Nanobody substitutions against ribosomal protein uL23

The target is bacterial large ribosomal subunit protein uL23: MISSYDIVRTLLRTEKGTHIEPERKYLFQVSKAANKVQIKKAVEEIYSVKVQDVNTGILPGKQKRVRQEYGYTPDWKKAIVTLKEGFKIDVT

The starting nanobody, numbered sequentially like the target: QVQLQESGGGLVQAGGSLRLSCAASGSSVSTNNVTWYRQAPGKQREWVATMFSTGRLKYASSVEGRFTLSRDNAKNTVYLQMNSLKPEDTAVYYCNLVETGTQYWGQGTQVTVSS

Predicted starting complex, target first:
């Protein structure tokens, strides 16, 4: 059984991720194999919050330059997690 | 204000043991999740083990059976007993405390395992 920490990998503090935080929405990188129920449980357990909703999607890898050549990072799964009113996630 | 201080790191030979401590102030280790992470140079931070507020323990597969969490509520301290250490366990170990969505981090303690 994979743990909550294998499911929820990173809270993404990109432009998109930080833009939606006032609406209690947080952007996470998650395991490609994880479903919405697993993601909800993982976020609630890790951050001690209550989740209202989870929306997922797959983002394509990005082109990167390595030694004057180009390659691509792997595709990854994102989750936009909406917290119930009164909850927030802060990184200090 | 919440502060975390790790200690107990050092240099040890492969197969050896160390006990790390995470002493907290301003928040309780008995009512919040306390997690150990580690980060080797040039690598992303990796989850190691969590003591949940309920008392439930979880370990990363790479350390399960070798590392053991415990805590001393009177000292407000969580311990990570690390046995059968391997060179790949070499990293800075960070303590993390989560208090209802808010994360707090210590400064880290270096663990170096020589072959």
């Amino acid at each position: 059984m994979i743990s909550s920490y294998d499911i929820v990998r990173t809270l993404l503090r990109t432009e998109k991720g930080t833009h939606i935080e006032p609406e209690r929405k947080y952007l996470f990188q998650v395991s490609k194999a994880a479903n919405k129920v697993q993601i909800k449980k993982a976020v609630e357990e890790i951050y001690s919050v209550k989740v209202q909703d989870v929306n997922t999607g797959i983002l394509p890898g990005k082109q990167k330059r390595v030694r004057q050549e180009y390659g691509y990072t792997p595709d990854w799964k994102k989750a936009i997690v909406t917290l119930k009113e009164g909850f927030k996630i802060d990184v200090t | 204000q919440v502060q975390l201080q790790e200690s107990g790191g050092g240099l040890v030979q492969a197969g050896g043991s160390l006990r790390l401590s995470c002493a907290a102030s301003g928040s309780s280790v008995s009512t919040n999740n306390v997690t150990w992470y580690r980060q080797a140079p040039g690598k992303q931070r990796e989850w190691v083990a969590t003591m949940f507020s309920t008392g439930r323990l979880k370990y990363a597969s790479s350390v399960e059976g070798r590392f053991t969490l415990s805590r001393d509520n009177a000292k407000n301290t969580v311990y990570l007993q690390m046995n059968s250490l391997k060179p790949e366990d070499t990293a800075v170990y960070y303590c993390n405390l989560v208090e209802t969505g808010t994360q707090y981090w210590g400064q880290g303690t270096q663990v170096t395992v020589s072959s």

Nothing here is measured, and all structures and outcomes are computed predictions.

Trial 1 is Thr35Val + Gly101Glu. The binder's Thr35, in CDR1, hydrogen-bonds to target Tyr5, and its Gly101, in CDR3, bonds backbone to backbone with target Tyr47 and Asp90. The variant is expected to fall far short of the starting design in binding. It has no reliable placement on the target. Valine lacks the hydroxyl and glutamate may crowd the backbone pairing, but their effects cannot be separated.

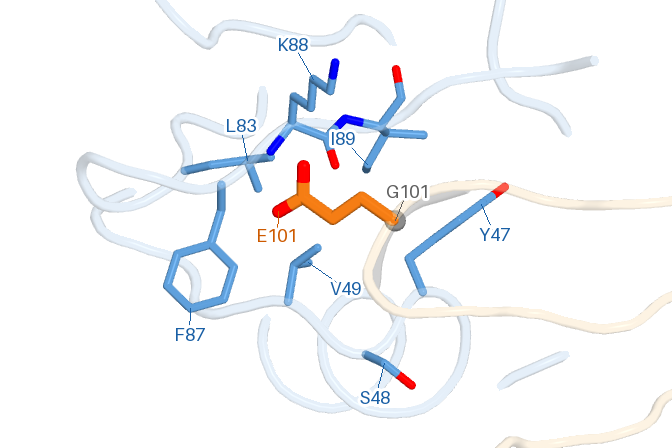
Gly101Glu overlaid on the earlier pose near target Tyr47, Lys88 and Ile89, with the old side chain gray, the new one orange and target residues blue. Dashes in these pictures mark polar contacts in a single prediction; the text follows the consensus of the predictions, so the two can differ.

Trial 2 is Gly101Asn alone, at the same backbone contact. Predicted binding goes down sharply, and the complex is poorly defined. Glycine probably allows a close approach or a backbone bend that asparagine cannot match.

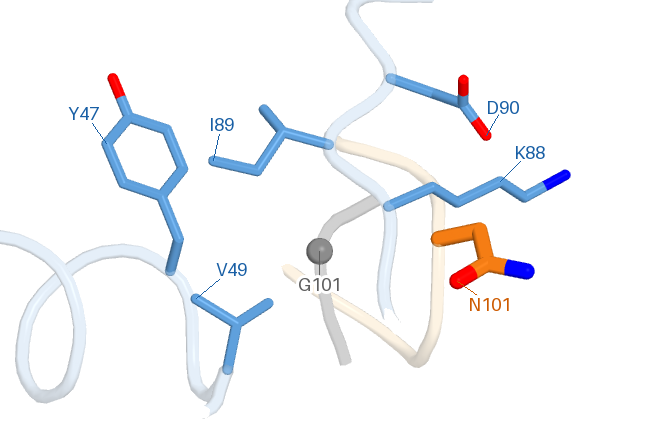
Gly101Asn overlaid on the earlier pose near target Tyr47 and Asp90.

Trial 3 is Thr35Ala + Tyr104Arg. Thr35 bonds to target Tyr5, while Tyr104, in CDR3, has no lasting contact. The target is predicted to find this a tighter partner, and it becomes the best design so far. Ala35 gives up the bond, and Arg104 hydrogen-bonds to target Thr92. Elsewhere, binder Lys58 forms a salt bridge with target Glu45 and replaces binder Trp47 against target Ser3, while binder Thr102 bonds to target Asp90. The Thr35 hydroxyl appears dispensable, and arginine's reach may help, though neither substitution is tested alone.

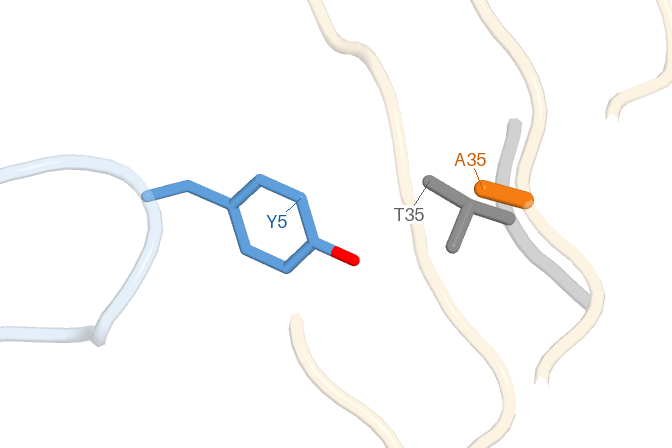
Thr35Ala beside target Tyr5.

Trial 4 is Arg56Lys + Val98Leu. Arg56, in CDR2, forms a salt bridge with target Glu45, and Val98, in CDR3, rests against target Tyr47. The computed consequence is much weaker binding than the best design so far, with no dependable pose. Charge and hydrophobicity are conserved, so the shape of one or both side chains probably matters.

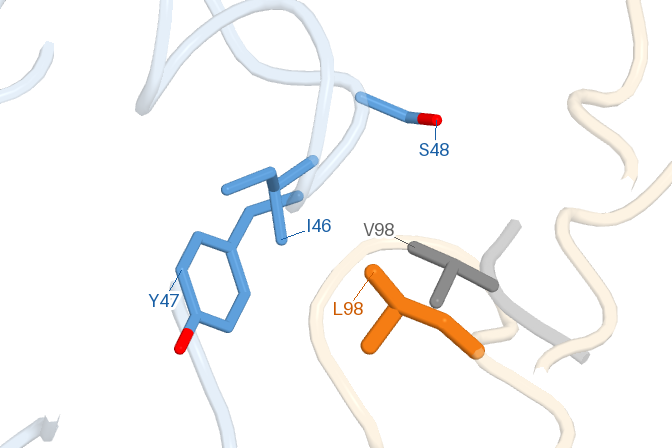
Val98Leu near target Ile46, Tyr47 and Ser48.

Trial 5 is Thr50Trp + Gln103Val. Thr50, in CDR2, touches and hydrogen-bonds to target Tyr5. Gln103, in CDR3, lies against target Tyr47 and Val91 and pairs its backbone with Asp90 and Thr92. The combination is predicted to strongly disfavor binding, and no clear arrangement emerges. Tryptophan may be too large beside Tyr5, though this pair alone cannot show it.

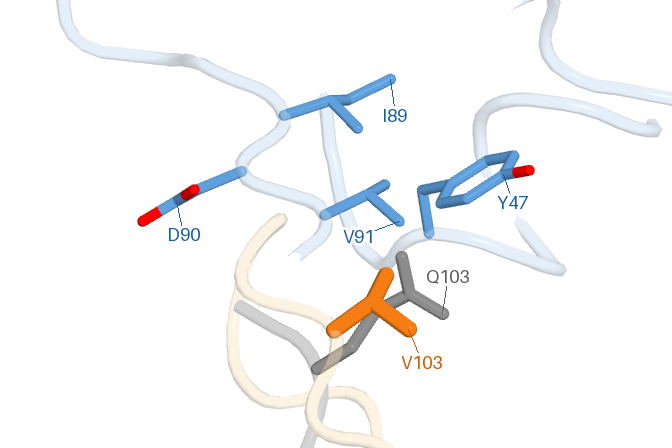
Gln103Val near target Tyr47, Asp90 and Val91.

Trial 6 is Asn33Gln + Gly101Trp. Asn33, in CDR1, hydrogen-bonds to target Ser48 and the backbone of Glu45 and Ile46, while Gly101 makes its backbone pairing. The variant is expected to bind far less well than the best design so far, and its position is uncertain. Bulk at 101 could be explanation enough, leaving the longer amide at 33 hard to judge.

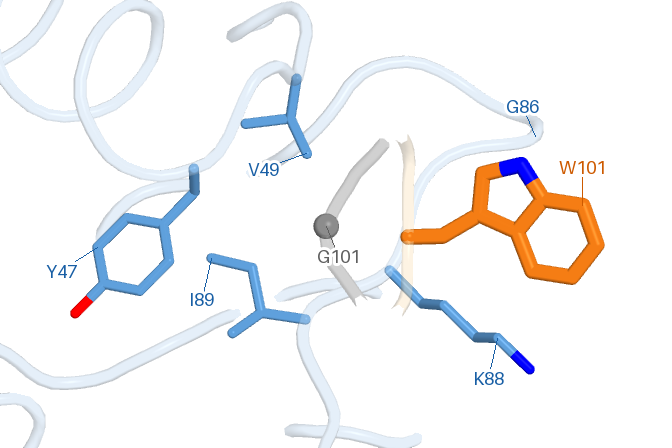
Gly101Trp overlaid on the earlier pose near target Tyr47, Lys88 and Ile89.

Trial 7 is Gly101Tyr + Gln103Leu, changing both CDR3 residues that pair with the backbone of target Asp90. Modelled binding drops steeply, without a credible pose. Leucine could plausibly suit the hydrophobic surroundings of 103, so the lost glycine is the likelier cause.

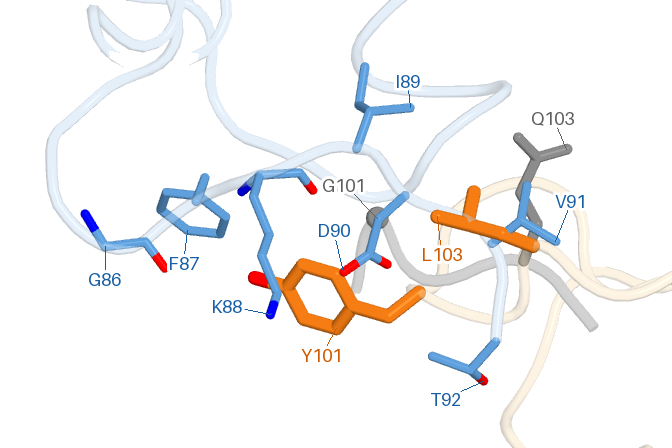
Gly101Tyr + Gln103Leu overlaid on the earlier pose along target Gly86 to Thr92.

Trial 8 is Asn33Ser + Phe52Gln. Asn33 bonds to the target around Ile46, and Phe52, in CDR2, leans on target Tyr5 and Glu45. The target is predicted to find this a much looser partner, and the binder has no settled position. Serine may be too short for those bonds, or glutamine too polar for that packing.

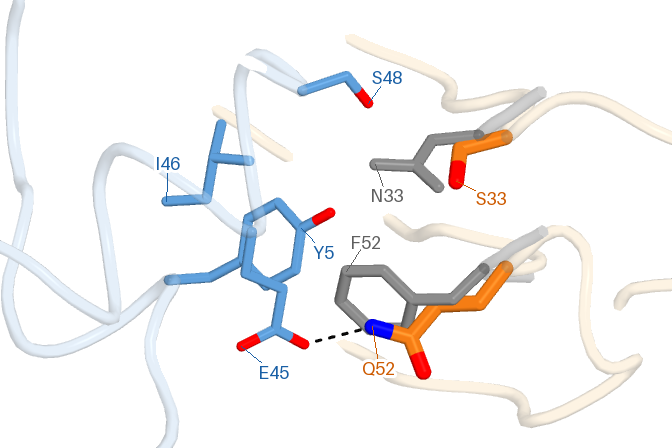
Asn33Ser + Phe52Gln near target Tyr5, Glu45, Ile46 and Ser48.

Trial 9 is Thr50Phe + Gln103Val, again replacing the residues against target Tyr5 and against Tyr47 and Val91. The predicted consequence is greatly weakened binding. Val103 keeps its packing and the Asp90 pairing, but not the Thr92 pairing. Phe50 leaves Tyr5 and only grazes target Ile46. Binder Lys58 loses its salt bridge, and binder Thr102 loses target Asp90 and Thr92. An aromatic ring probably fits poorly at 50.

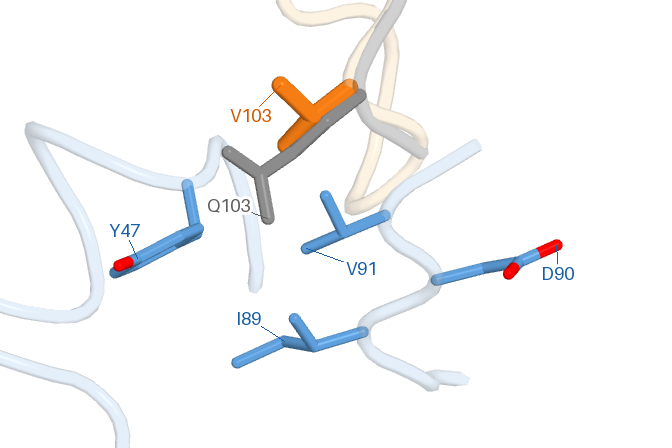
Gln103Val near target Tyr47, Ile89, Asp90 and Val91.

Trial 10 is Gly101Ala, adding just a methyl group at the pairing with target Tyr47 and Asp90. This is computed to strongly disfavor binding, and the docking is unreliable. Even the smallest addition is costly, which suggests a need for glycine itself.

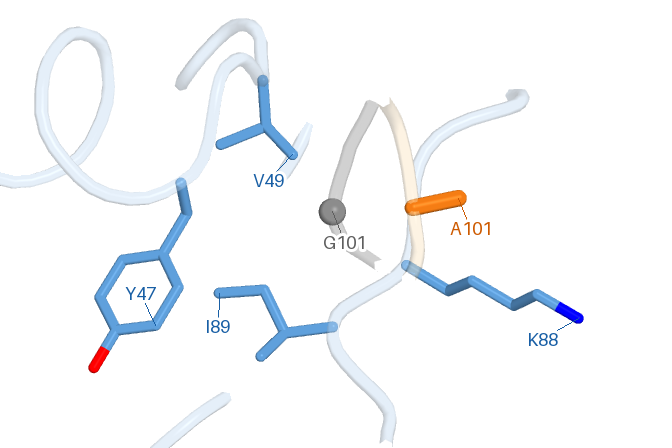
Gly101Ala overlaid on the earlier pose near target Tyr47, Val49 and Ile89.

Trial 11 is Gln103Val alone, against target Tyr47 and Val91. The variant is expected to surpass the best design so far in binding, and it is carried forward. Val103 keeps that packing and the pairing with Asp90 and Thr92. Binder Gln44, in the framework, gains a hydrogen bond to target Arg9, and Arg104 settles against Thr92. Binder Lys58 leaves target Ser3, and Thr102 loses its hold on Asp90 and Thr92. Valine is hydrophobic and favors an extended backbone, which probably suits this strand-like contact. The result also points to the Thr50 substitutions as the problem in trials 5 and 9.

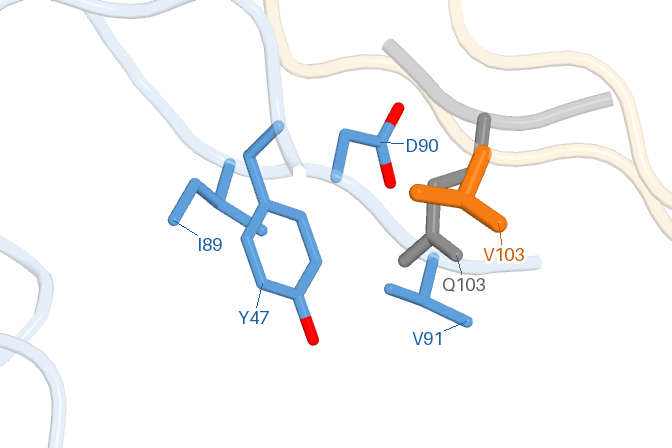
Gln103Val beside target Tyr47, Asp90 and Val91.

Trial 12 is Phe52Leu + Lys58Asp, both in CDR2. Phe52 touches target Tyr5 and Glu45, and Lys58 forms a salt bridge with Glu45. Predicted binding goes up, making this the best design so far. Leu52 retains only the Glu45 contact. Asp58 touches and hydrogen-bonds to target Ser3, despite sitting near the like charge of Glu45. In the binder, Trp47 returns to target Ser3, Gln44 switches from target Arg9 to Gln29, and Asn33 bonds to the target Ile46 backbone while releasing Ser48. Thr50 loses its bond to Tyr5. A better fit around Ser3 may offset the lost salt bridge, but neither substitution can be credited alone.

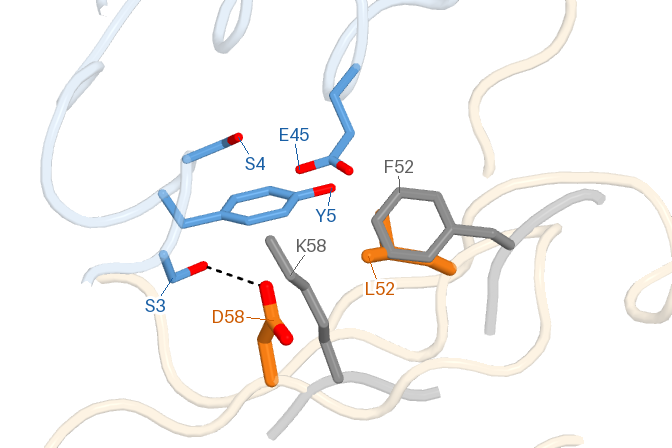
Phe52Leu + Lys58Asp near target Ser3, Tyr5 and Glu45.

Trial 13 is Thr102Ile + Val103Ile. Thr102 only brushes target Asp90, while Val103 packs against target Tyr47 and Val91 and pairs with Asp90 and Thr92. The target is predicted to find this a looser partner. Ile102 skims Asp90 and Thr92, and Ile103 keeps the packing and pairing but drops a further bond to Thr92. Binder Thr50 and Arg104 gain hydrogen bonds to target Tyr5 and Thr92 respectively, while Gln44 loses target Gln29. These mixed changes do not clearly explain the decline.

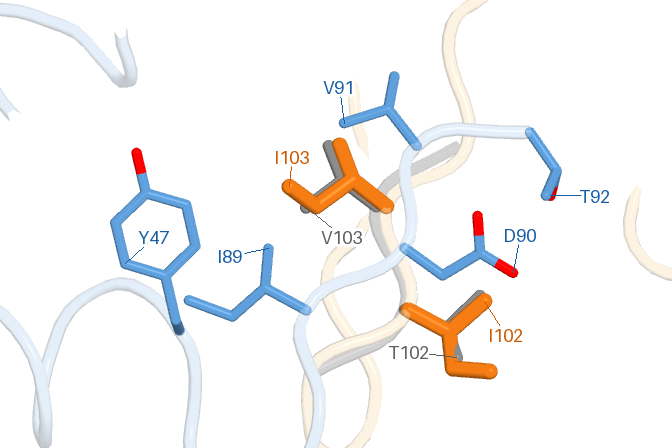
Thr102Ile + Val103Ile near target Tyr47, Asp90, Val91 and Thr92.

Trial 14 is Asn33Tyr + Gly101Phe. Asn33 bonds to the backbone of target Glu45 and Ile46, and Gly101 to that of Tyr47 and Asp90. The computed consequence is much weaker binding, with no trustworthy pose. This matches every earlier loss of Gly101, so it says little about Tyr33.

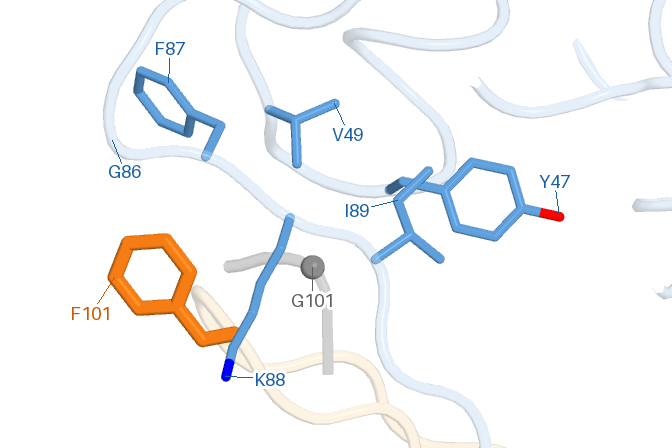
Gly101Phe overlaid on the earlier pose near target Tyr47, Phe87 and Ile89.

Trial 15 is Ser53Lys + Glu99Lys, in CDR2 and CDR3, where neither original residue keeps contact with the target. The pair is predicted to strongly disfavor binding, and the complex is unresolved. The contacts offer no explanation, though added positive charge may be unwelcome.

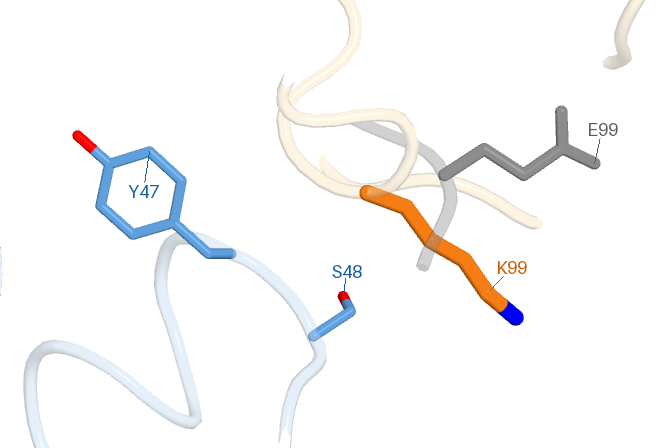
Glu99Lys overlaid on the earlier pose near target Tyr47 and Ser48.

Trial 16 is Thr102Phe + Val103Gly. Thr102 lies at the fringe of target Asp90, and Val103 sits against target Tyr47 and Val91. The variant is expected to bind far less well than the best design so far, and it finds no convincing position. Glycine removes the packing side chain and may loosen the backbone, although Phe102 could also contribute.

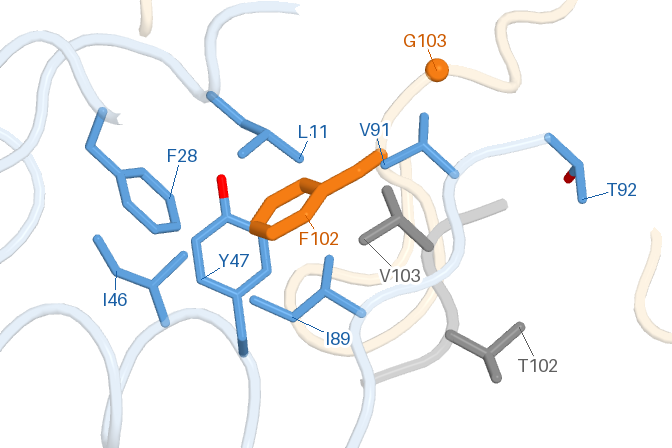
Thr102Phe + Val103Gly overlaid on the earlier pose near target Tyr47, Val91 and Thr92.

Trial 17 is Glu99Lys alone, at a residue with no persistent target contact. Predicted binding falls sharply, again without a reliable pose. This charge reversal is enough to account for trial 15. Glu99 may support the shape of CDR3 or the overall charge balance, but the contacts do not show why it matters.

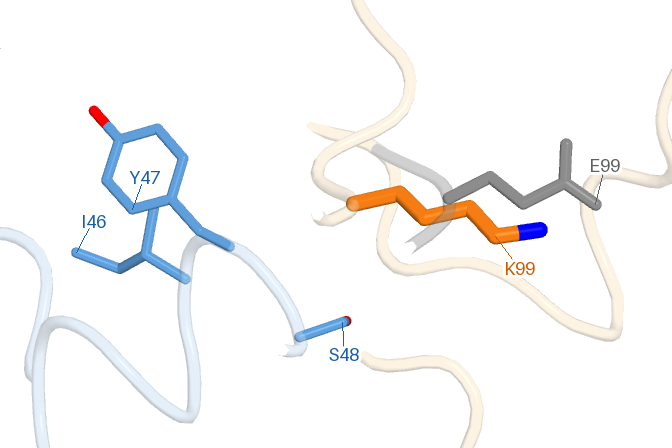
Glu99Lys overlaid on the earlier pose near target Ile46, Tyr47 and Ser48.

The best design overall comes from trial 12 and carries Thr35Ala + Phe52Leu + Lys58Asp + Gln103Val + Tyr104Arg. It is predicted to bind far better than the start, with a confidently modelled interface.

Its sequence is: QVQLQESGGGLVQAGGSLRLSCAASGSSVSTNNVAWYRQAPGKQREWVATMLSTGRLDYASSVEGRFTLSRDNAKNTVYLQMNSLKPEDTAVYYCNLVETGTVRWGQGTQVTVSS

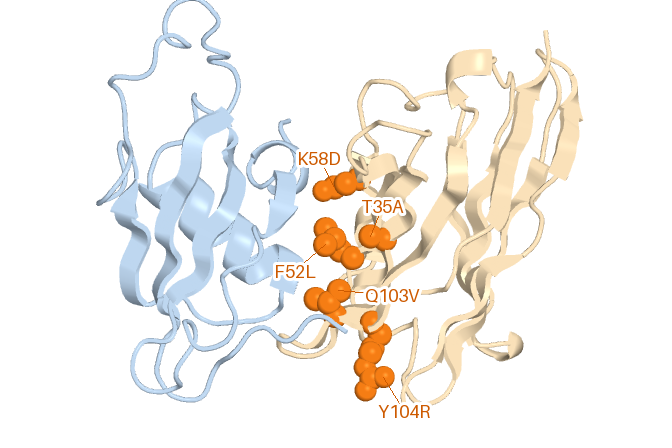
The final complex, with the target pale blue, the binder pale orange and side chains that differ from the start as orange spheres.

The predictions favor a CDR3 that pairs its backbone with target Tyr47, Asp90 and Thr92. The clearest preferences are glycine at binder position 101 and a compact hydrophobic valine at 103, against target Tyr47 and Val91. Binder Val98 also packs against Tyr47, and Arg104 against Thr92.

Around target Ser3, Tyr5 and Glu45, the favored binder has a small threonine at 50, framework Trp47 for packing and Arg56 for the salt bridge. Its Asn33 supplies an amide to the target backbone, and Gln44 reaches target Gln29. Support for Asn33, Arg56 and Val98, like that for Ala35, Leu52, Asp58 and Arg104, comes only from paired substitutions.

The predictions argue against any side chain at binder position 101, aromatic bulk at 50 and lysine at 99. More tentatively, they disfavor enlarging 102 while changing Val103.